# A nanobody against the sheet face of CysO

The archaeal sulfur carrier protein CysO presents a mixed surface, with aromatic and aliphatic side chains lying across several strands, bordered by basic residues and loops. A binder must cover the nonpolar middle without stripping water from polar groups that it cannot partner.

Target sequence: MKIREIYVRFFGIISSETGHKEIKISTDAKNIGELIVEVCNKYDNLKKRLLSSEDSVLNRHVRCYVNGMDIRLIREYKTRLMDGDKILFLVSFQGG

Starting nanobody: QVQLQESGGGLVQAGGSLRLSCAAAGRTAGIDFMGWFRQAPGKEREFVGTMDIPSGETYYADSVKGRFIISRDNAKNTVYLQMNSLKPEDTAVYYCAALVYERGSRTWEDYWGQGTQVTVSS

Predicted structure:
């Protein structure tokens, strides 16, 4: 129904591949979980880096932040998206 | 505005250790991540590791995990990279980076140091 402009950055092992650039995404996704699925469907090369073997679940070495706040501290995959939200994916190997 | 200054680079034999420092100056309150990237000649800049500054949680590239340790000195806004069991393939220019969510502009901003050379001889 309503389209939102969402801005996504990647930090960590894939930041050099993306050139440390913010990607603008026009989406009707309502929450982070829906956004993750959409991003991975659009960008096949990101899917293996971001998702576990289960297509909608982040790899355990990936953290996601909305407007500077870790989604684990909000509502995880149900964290609500708002127009203009700035999303960061931190991608590492085996870490804390 | 955040300014970053690296130090501690140099020449070291394989198996040796070095400690890099990154001093942050300027508007250092609210930094979200501070960490390290490196770039070897003819290669793309690669992630080494970072610290989530509020939580102290650290994240590393697989190639350095277990050998490199990121720590900090809150009193001086300095982040350290302790590099142990160094290998010739660790030879690179090491860059400090800070990532900040600027709430006023609602943007993620990154800041980089000038780099410091680390050379590991066999």
């Amino acid at each position: 129904m309503k389209i939102r402009e969402i801005y996504v950055r990647f930090f960590g092992i894939i930041s050099s591949e993306t050139g440390h650039k913010e990607i603008k995404i026009s989406t009707d996704a309502k929450n982070i979980g829906e956004l993750i699925v959409e991003v991975c469907n659009k960008y096949d090369n990101l899917k293996k880096r971001l998702l576990s073997s289960e297509d909608s679940v982040l790899n355990r070495h990936v953290r996601c932040y909305v407007n500077g706040m870790d989604i684990r501290l909000i509502r995880e995959y149900k964290t609500r998206l708002m127009d203009g939200d700035k999303i960061l994916f931190l991608v590492s190997f085996q870490g804390g | 505005q955040v300014q970053l200054q690296e130090s501690g680079g140099g020449l070291v034999q394989a198996g040796g250790s070095l400690r890099l420092s990154c001093a942050a100056a300027g508007r250092t309150a609210g930094i979200d991540f501070m960490g390290w990237f490196r770039q070897a000649p003819g290669k793309e800049r690669e992630f080494v590791g970072t610290m989530d500054i509020p939580s102290g949680e650290t994240y590393y590239a697989d190639s350095v995990k277990g050998r490199f340790i990121i720590s900090r000195d809150n009193a001086k806004n300095t982040v350290y990279l302790q590099m142990n069991s160094l290998k010739p393939e660790d030879t690179a220019v090491y860059y400090c980076a800070a990532l900040v969510y600027e709430r006023g502009s609602r943007t993620w901003e990154d800041y980089w140091g000038q780099g410091t050379q680390v050379t590991v001889s066999s």

The structures and binding outcomes here are computed predictions, with no experimental measurements behind them. Numbering runs sequentially along each chain and follows no antibody scheme.

In the starting model, binder Phe33, Phe37, Thr50 and Leu99 surround target Phe11. CDR2 reaches toward the target's C-terminal tail, while CDR3 spans target Arg9, Gly68 and Lys86. Each trial is compared with the baseline, the best design so far.

## The central strands and their CDR3 border

Trial 1 makes D110E in CDR3, and modeling suggests that it loosens binding. Binder Asp110 forms a salt bridge with target Arg9. Glutamate keeps the charge and adds a methylene, but the variant has no reliable pose to explain the loss.

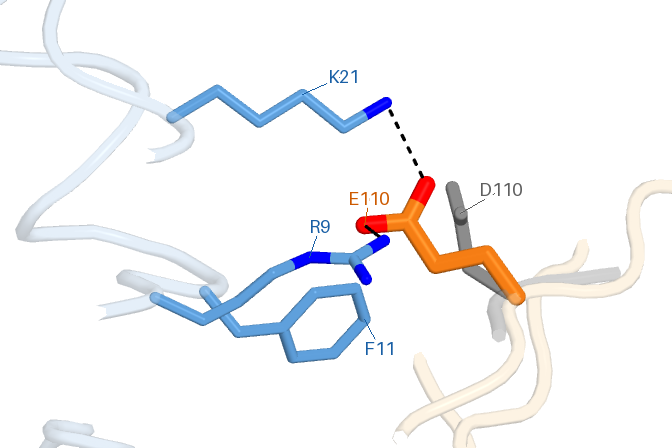
D110E beside target Arg9, Phe11 and Lys21, with the old side chain gray, the new one orange and target residues blue. Here and below, any dashes link polar atoms that lie close in one sampled model; only those that persist from model to model count as bonds in the text.

With L99E engineered into CDR3 in trial 2, the target is predicted to find the binder a far looser partner. Binder Leu99 rests against target Phe11 and Leu88. The variant cannot be placed with confidence, but burying a carboxylate among these nonpolar groups would probably be costly.

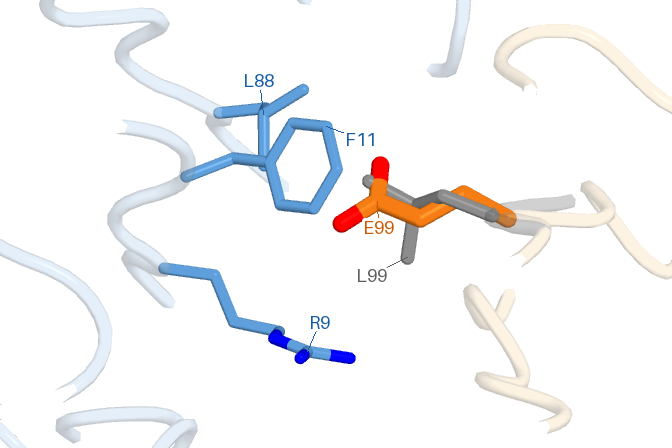
L99E, overlaid on the earlier pose, with target Arg9, Phe11 and Leu88.

Trial 3 combines F33A in CDR1 with L99M, and the target is expected to be held more tightly. Binder Ala33 keeps target Phe11 but gives up Tyr65, Leu88 and Leu90, while Met99 retains leucine's partners. The pose shifts: binder Asp32 meets target Tyr65, and binder Glu57 loses its salt bridge to target Arg72. Removing the ring may let the surfaces settle differently, although neither replacement can be credited alone. Both enter the baseline.

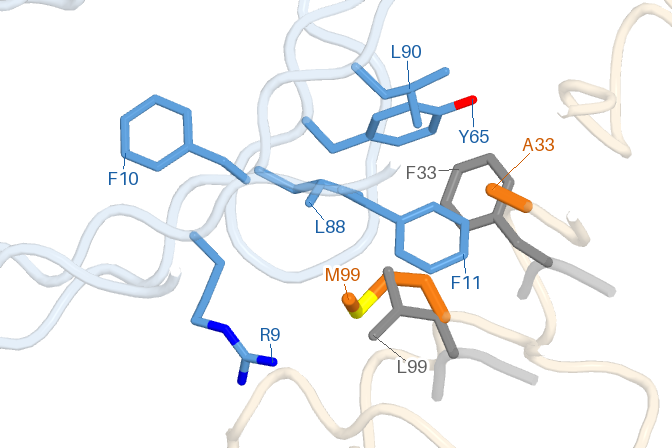
F33A and L99M with target Phe11, Tyr65, Leu88 and Leu90.

For T107L in CDR3, trial 4, the computed verdict is much worsened binding. Binder Thr107 only grazes target Lys86, and the variant has no dependable pose, so the contacts leave the loss unexplained.

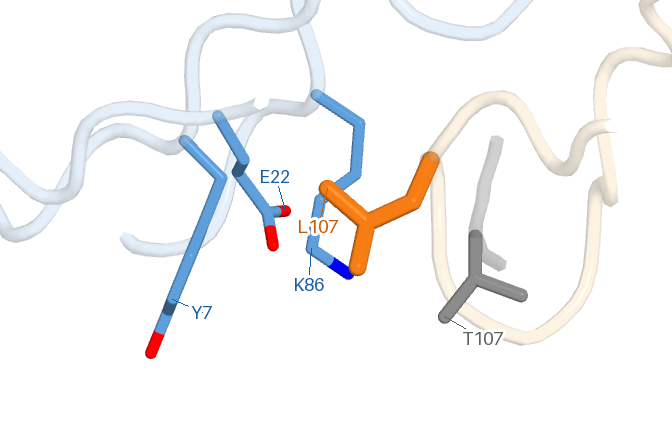
T107L, overlaid on the earlier pose, with target Tyr7, Glu22 and Lys86.

When trial 5 makes A98D in CDR3, predicted binding goes down sharply. Binder Ala98 scarcely reaches target Phe11, and the variant's placement is uncertain. A charge at the loop's base may disturb the nanobody's own packing.

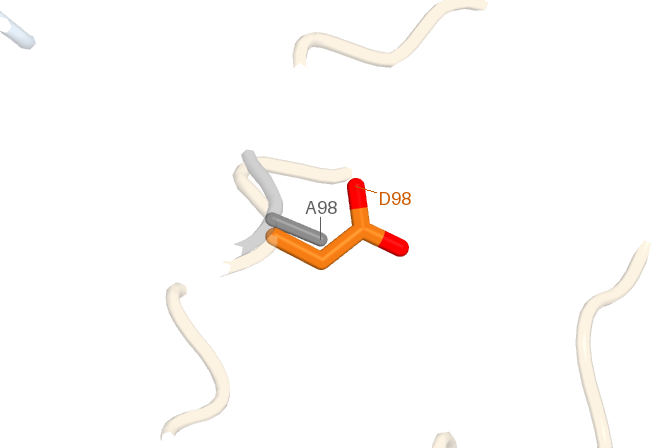
A98D, with no target residue close enough to be drawn.

Trial 6 pairs A33T with D110E, which can be read as a large downgrade to modeled binding. In the baseline, binder Ala33 touches target Phe11, and Asp110 bridges to target Arg9 and Lys21. No trustworthy pose emerges for the variant, and the two effects cannot be separated.

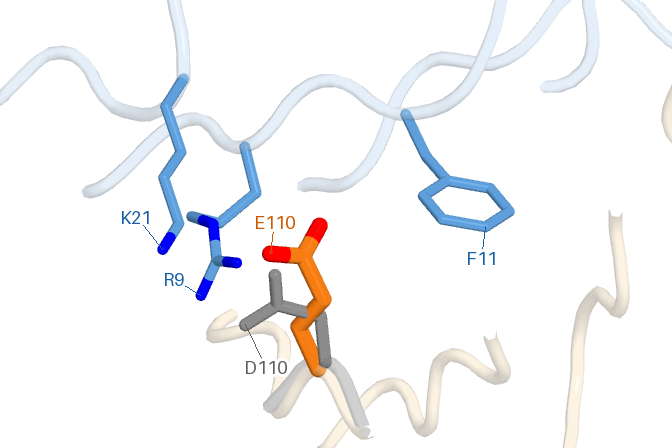
D110E from trial 6, overlaid on the earlier pose, with target Arg9, Phe11 and Lys21.

Trial 7 makes M99I, and the modeled complex suggests that it tightens binding. Isoleucine contacts target Phe11 and Leu88 just as methionine does, while binder Phe37 loses touch with Phe11. The contacts do not explain the gain, though a less flexible side chain may cost less to immobilize. Ile99 is carried forward.

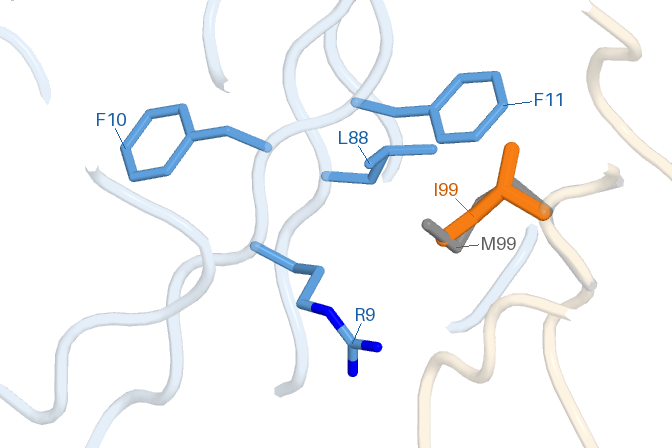
M99I with target Arg9, Phe10, Phe11 and Leu88.

With D110E built into this new baseline in trial 8, the target is expected to find a looser partner. Binder Glu110 preserves the salt bridges to target Arg9 and Lys21 and adds contact with Phe11. Since no partner is lost, the longer chain may simply reach the same charges with poorer geometry.

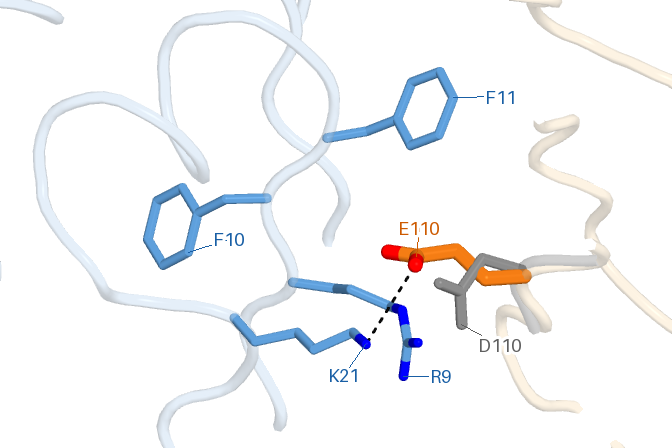
D110E with target Arg9, Phe10, Phe11 and Lys21.

## CDR2 and the target's tail

Should Y59M be adopted, as in trial 9, the target is predicted to be held far more weakly. Binder Tyr59 lies against target Ile13, Val91, Phe93 and Gln94 and hydrogen-bonds to Arg49. Methionine keeps only the first three, and binder Thr58 and Tyr60 lose their backbone hydrogen bonds to Gln94. The ring and hydroxyl together appear to organize this edge of the interface.

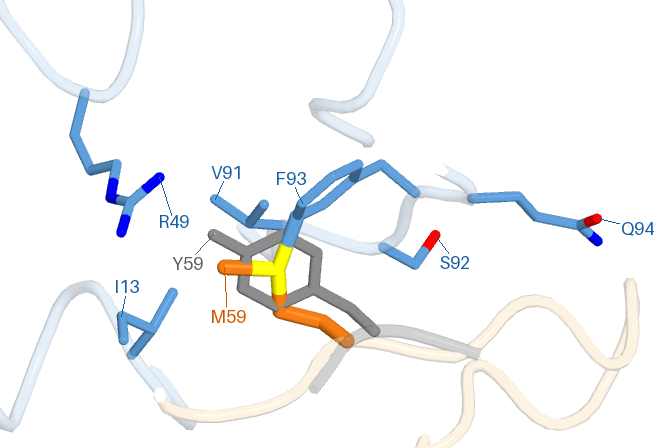
Y59M with target Ile13, Arg49, Val91, Phe93 and Gln94.

For D52L in trial 10, the computed verdict is worsened binding. Binder Asp52 hydrogen-bonds to target Tyr65 and touches Ser92. Leucine keeps Ser92 and adds target Leu90, but cannot accept the hydrogen bond. The added contacts, including a bond from binder Thr50 to the target Val91 backbone, apparently fail to compensate.

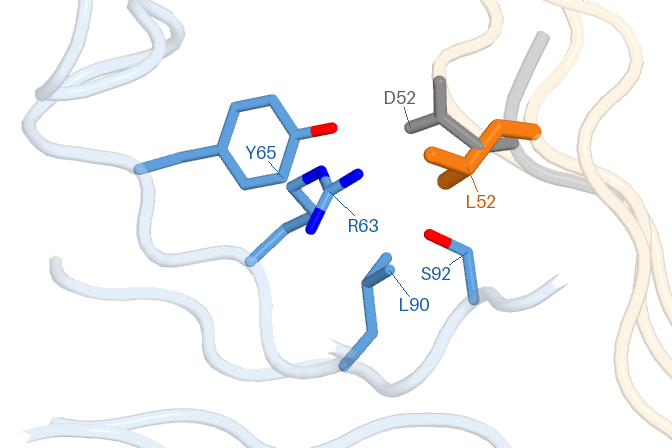
D52L with target Arg63, Tyr65, Leu90 and Ser92.

When trial 11 combines T58L with T107I in CDR3, predicted binding falls steeply. Binder Thr58 makes backbone-to-backbone hydrogen bonds with target Ser92 and Gln94, whereas Leu58 merely brushes Ser92 and Phe93. Binder residue 107 remains marginal to target Lys86. Threonine's preference for extended backbones may support the pairing, but either replacement could be responsible.

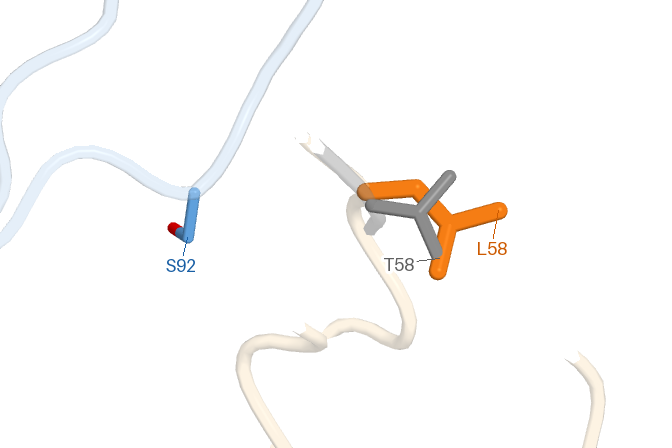
T58L with target Ser92.

## Around target Gly68 and Phe11

Y101I in CDR3, trial 12, amounts to a large downgrade in predicted binding. Binder Tyr101 covers target Asn67, Gly68 and Lys86, and the variant yields no reliable pose. A flat ring probably suits the exposed backbone at a glycine better than a branched chain does.

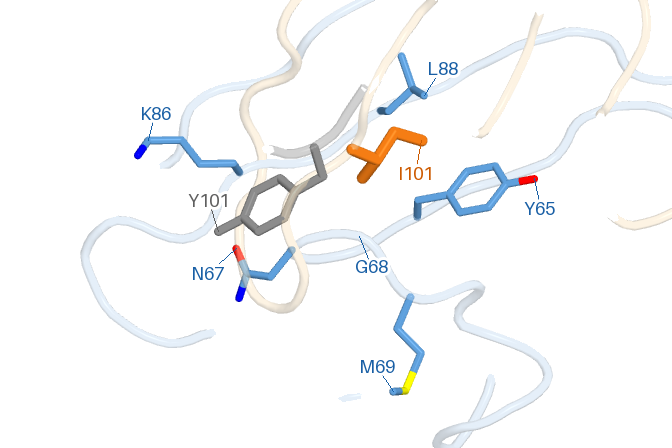
Y101I, overlaid on the earlier pose, with target Asn67, Gly68 and Lys86.

Trial 13 makes G35E in CDR1, and the modeled complex suggests that it greatly loosens binding. Binder Gly35 just reaches target Phe11, and glutamate only skims Phe11 and Gly12. Meanwhile, binder Ala33 parts from Phe11, and Tyr60 from target Gln94. A larger, charged group here probably unsettles the fit.

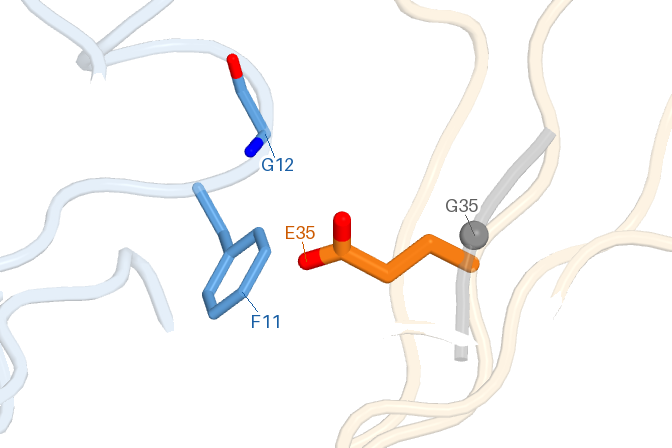
G35E with target Phe11 and Gly12.

With D32F engineered into CDR1 in trial 14, the target is predicted to find the binder a tighter partner. Binder Asp32 by now hardly contacts target Tyr65 and Gly68, whereas phenylalanine sits against both. This aromatic packing seems to outweigh a few losses elsewhere, including that between binder Tyr101 and target Lys86. Phe32 joins the baseline.

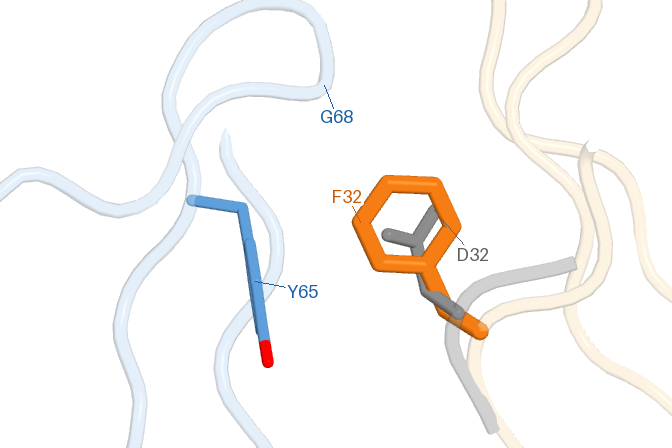
D32F with target Tyr65 and Gly68.

Should I99V be adopted, as in trial 15, the target is expected to be held about equally tightly. Valine still meets target Phe11 and Leu88, suggesting that isoleucine's extra carbon is dispensable. CDR2 gains hydrogen bonds to target Ser92, while binder Asp110 loses its bridge to target Lys21. The baseline keeps Ile99.

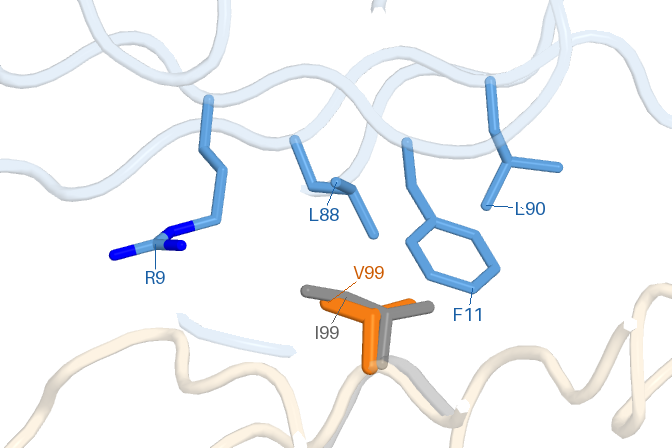
I99V with target Arg9, Phe11, Leu88 and Leu90.

## From target Tyr65 to the tail

For D52M with E109D in trial 16, the computed verdict is much worsened binding. Binder Met52 lies against target Tyr65, Leu90 and Ser92 without aspartate's hydrogen bond, and binder Tyr60 and Lys65 lose interactions with target Gln94. CDR3 residue 109 only grazes target Arg9 in either form. The result echoes D52L, although E109D may contribute.

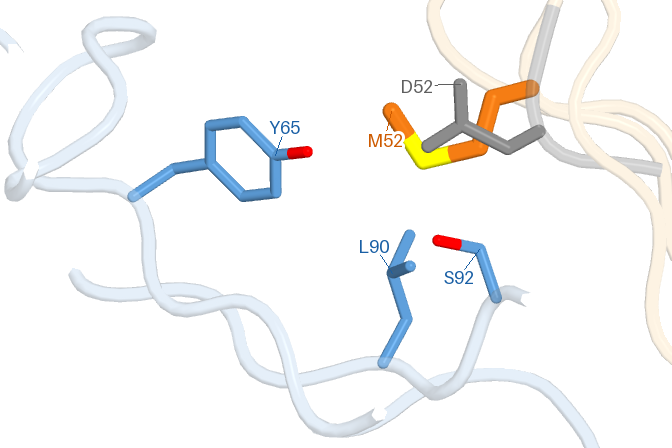
D52M with target Tyr65, Leu90 and Ser92.

When trial 17 makes F32H and Y59Q, predicted binding goes down greatly. Binder His32 keeps target Tyr65 and Gly68 and adds a hydrogen bond to the Gly68 backbone. Binder Gln59 keeps target Val91 and Phe93 but loses Ile13, Arg49 and Gln94, and the neighboring backbone bonds to Gln94 disappear. The resemblance to Y59M points toward position 59 without isolating it.

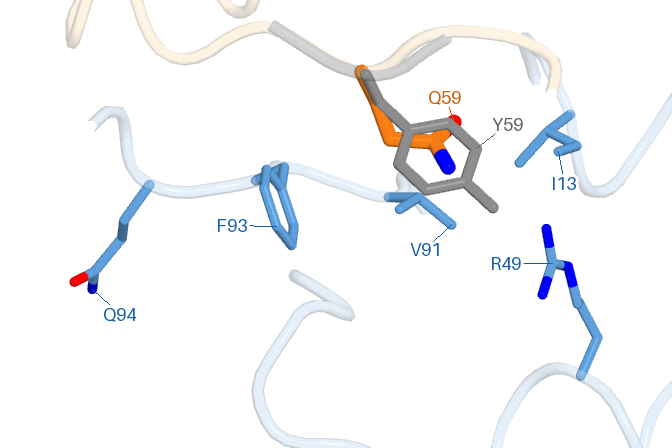
Y59Q with target Ile13, Arg49, Val91, Phe93 and Gln94.

## The whole interface

The best design comes from trial 14 and differs from the start by D32F, F33A and L99I. It is predicted to bind far better than the starting nanobody, and its interface is modeled with confidence.

Final sequence: QVQLQESGGGLVQAGGSLRLSCAAAGRTAGIFAMGWFRQAPGKEREFVGTMDIPSGETYYADSVKGRFIISRDNAKNTVYLQMNSLKPEDTAVYYCAAIVYERGSRTWEDYWGQGTQVTVSS

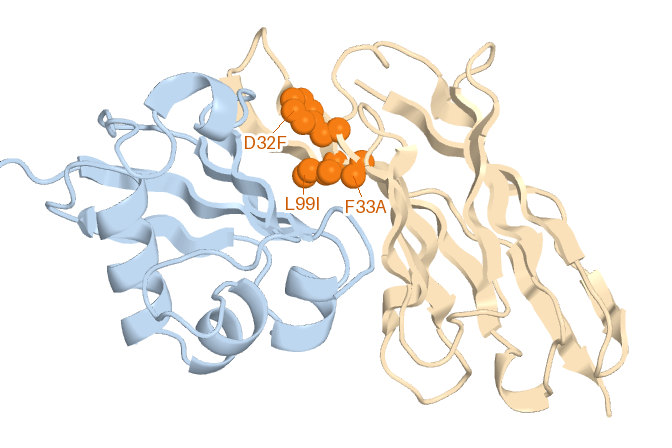
The final complex, with the target pale blue, the binder pale orange and side chains that differ from the start as orange spheres.

At the center, the predictions favor a branched hydrophobe, isoleucine or valine, at binder position 99 against target Phe11 and Leu88. Small residues accompany it at 35, 98 and 33, although the benefit of Ala33 is never isolated. Aromatic rings at binder positions 32 and 101 cover the region around target Gly68, alongside the untested Trp108.

At the edges, the predictions favor specific polar partners: binder Tyr59 for target Arg49 and the tail, Asp52 for target Tyr65, and Asp110 for target Arg9 and Lys21, with the CDR2 backbone bonded to target Gln94. They disfavor acidic side chains at binder positions 35, 98 and 99, a longer acid at 110, and aliphatic replacements at 52, 59, 101 and 107, even where these bring new contacts.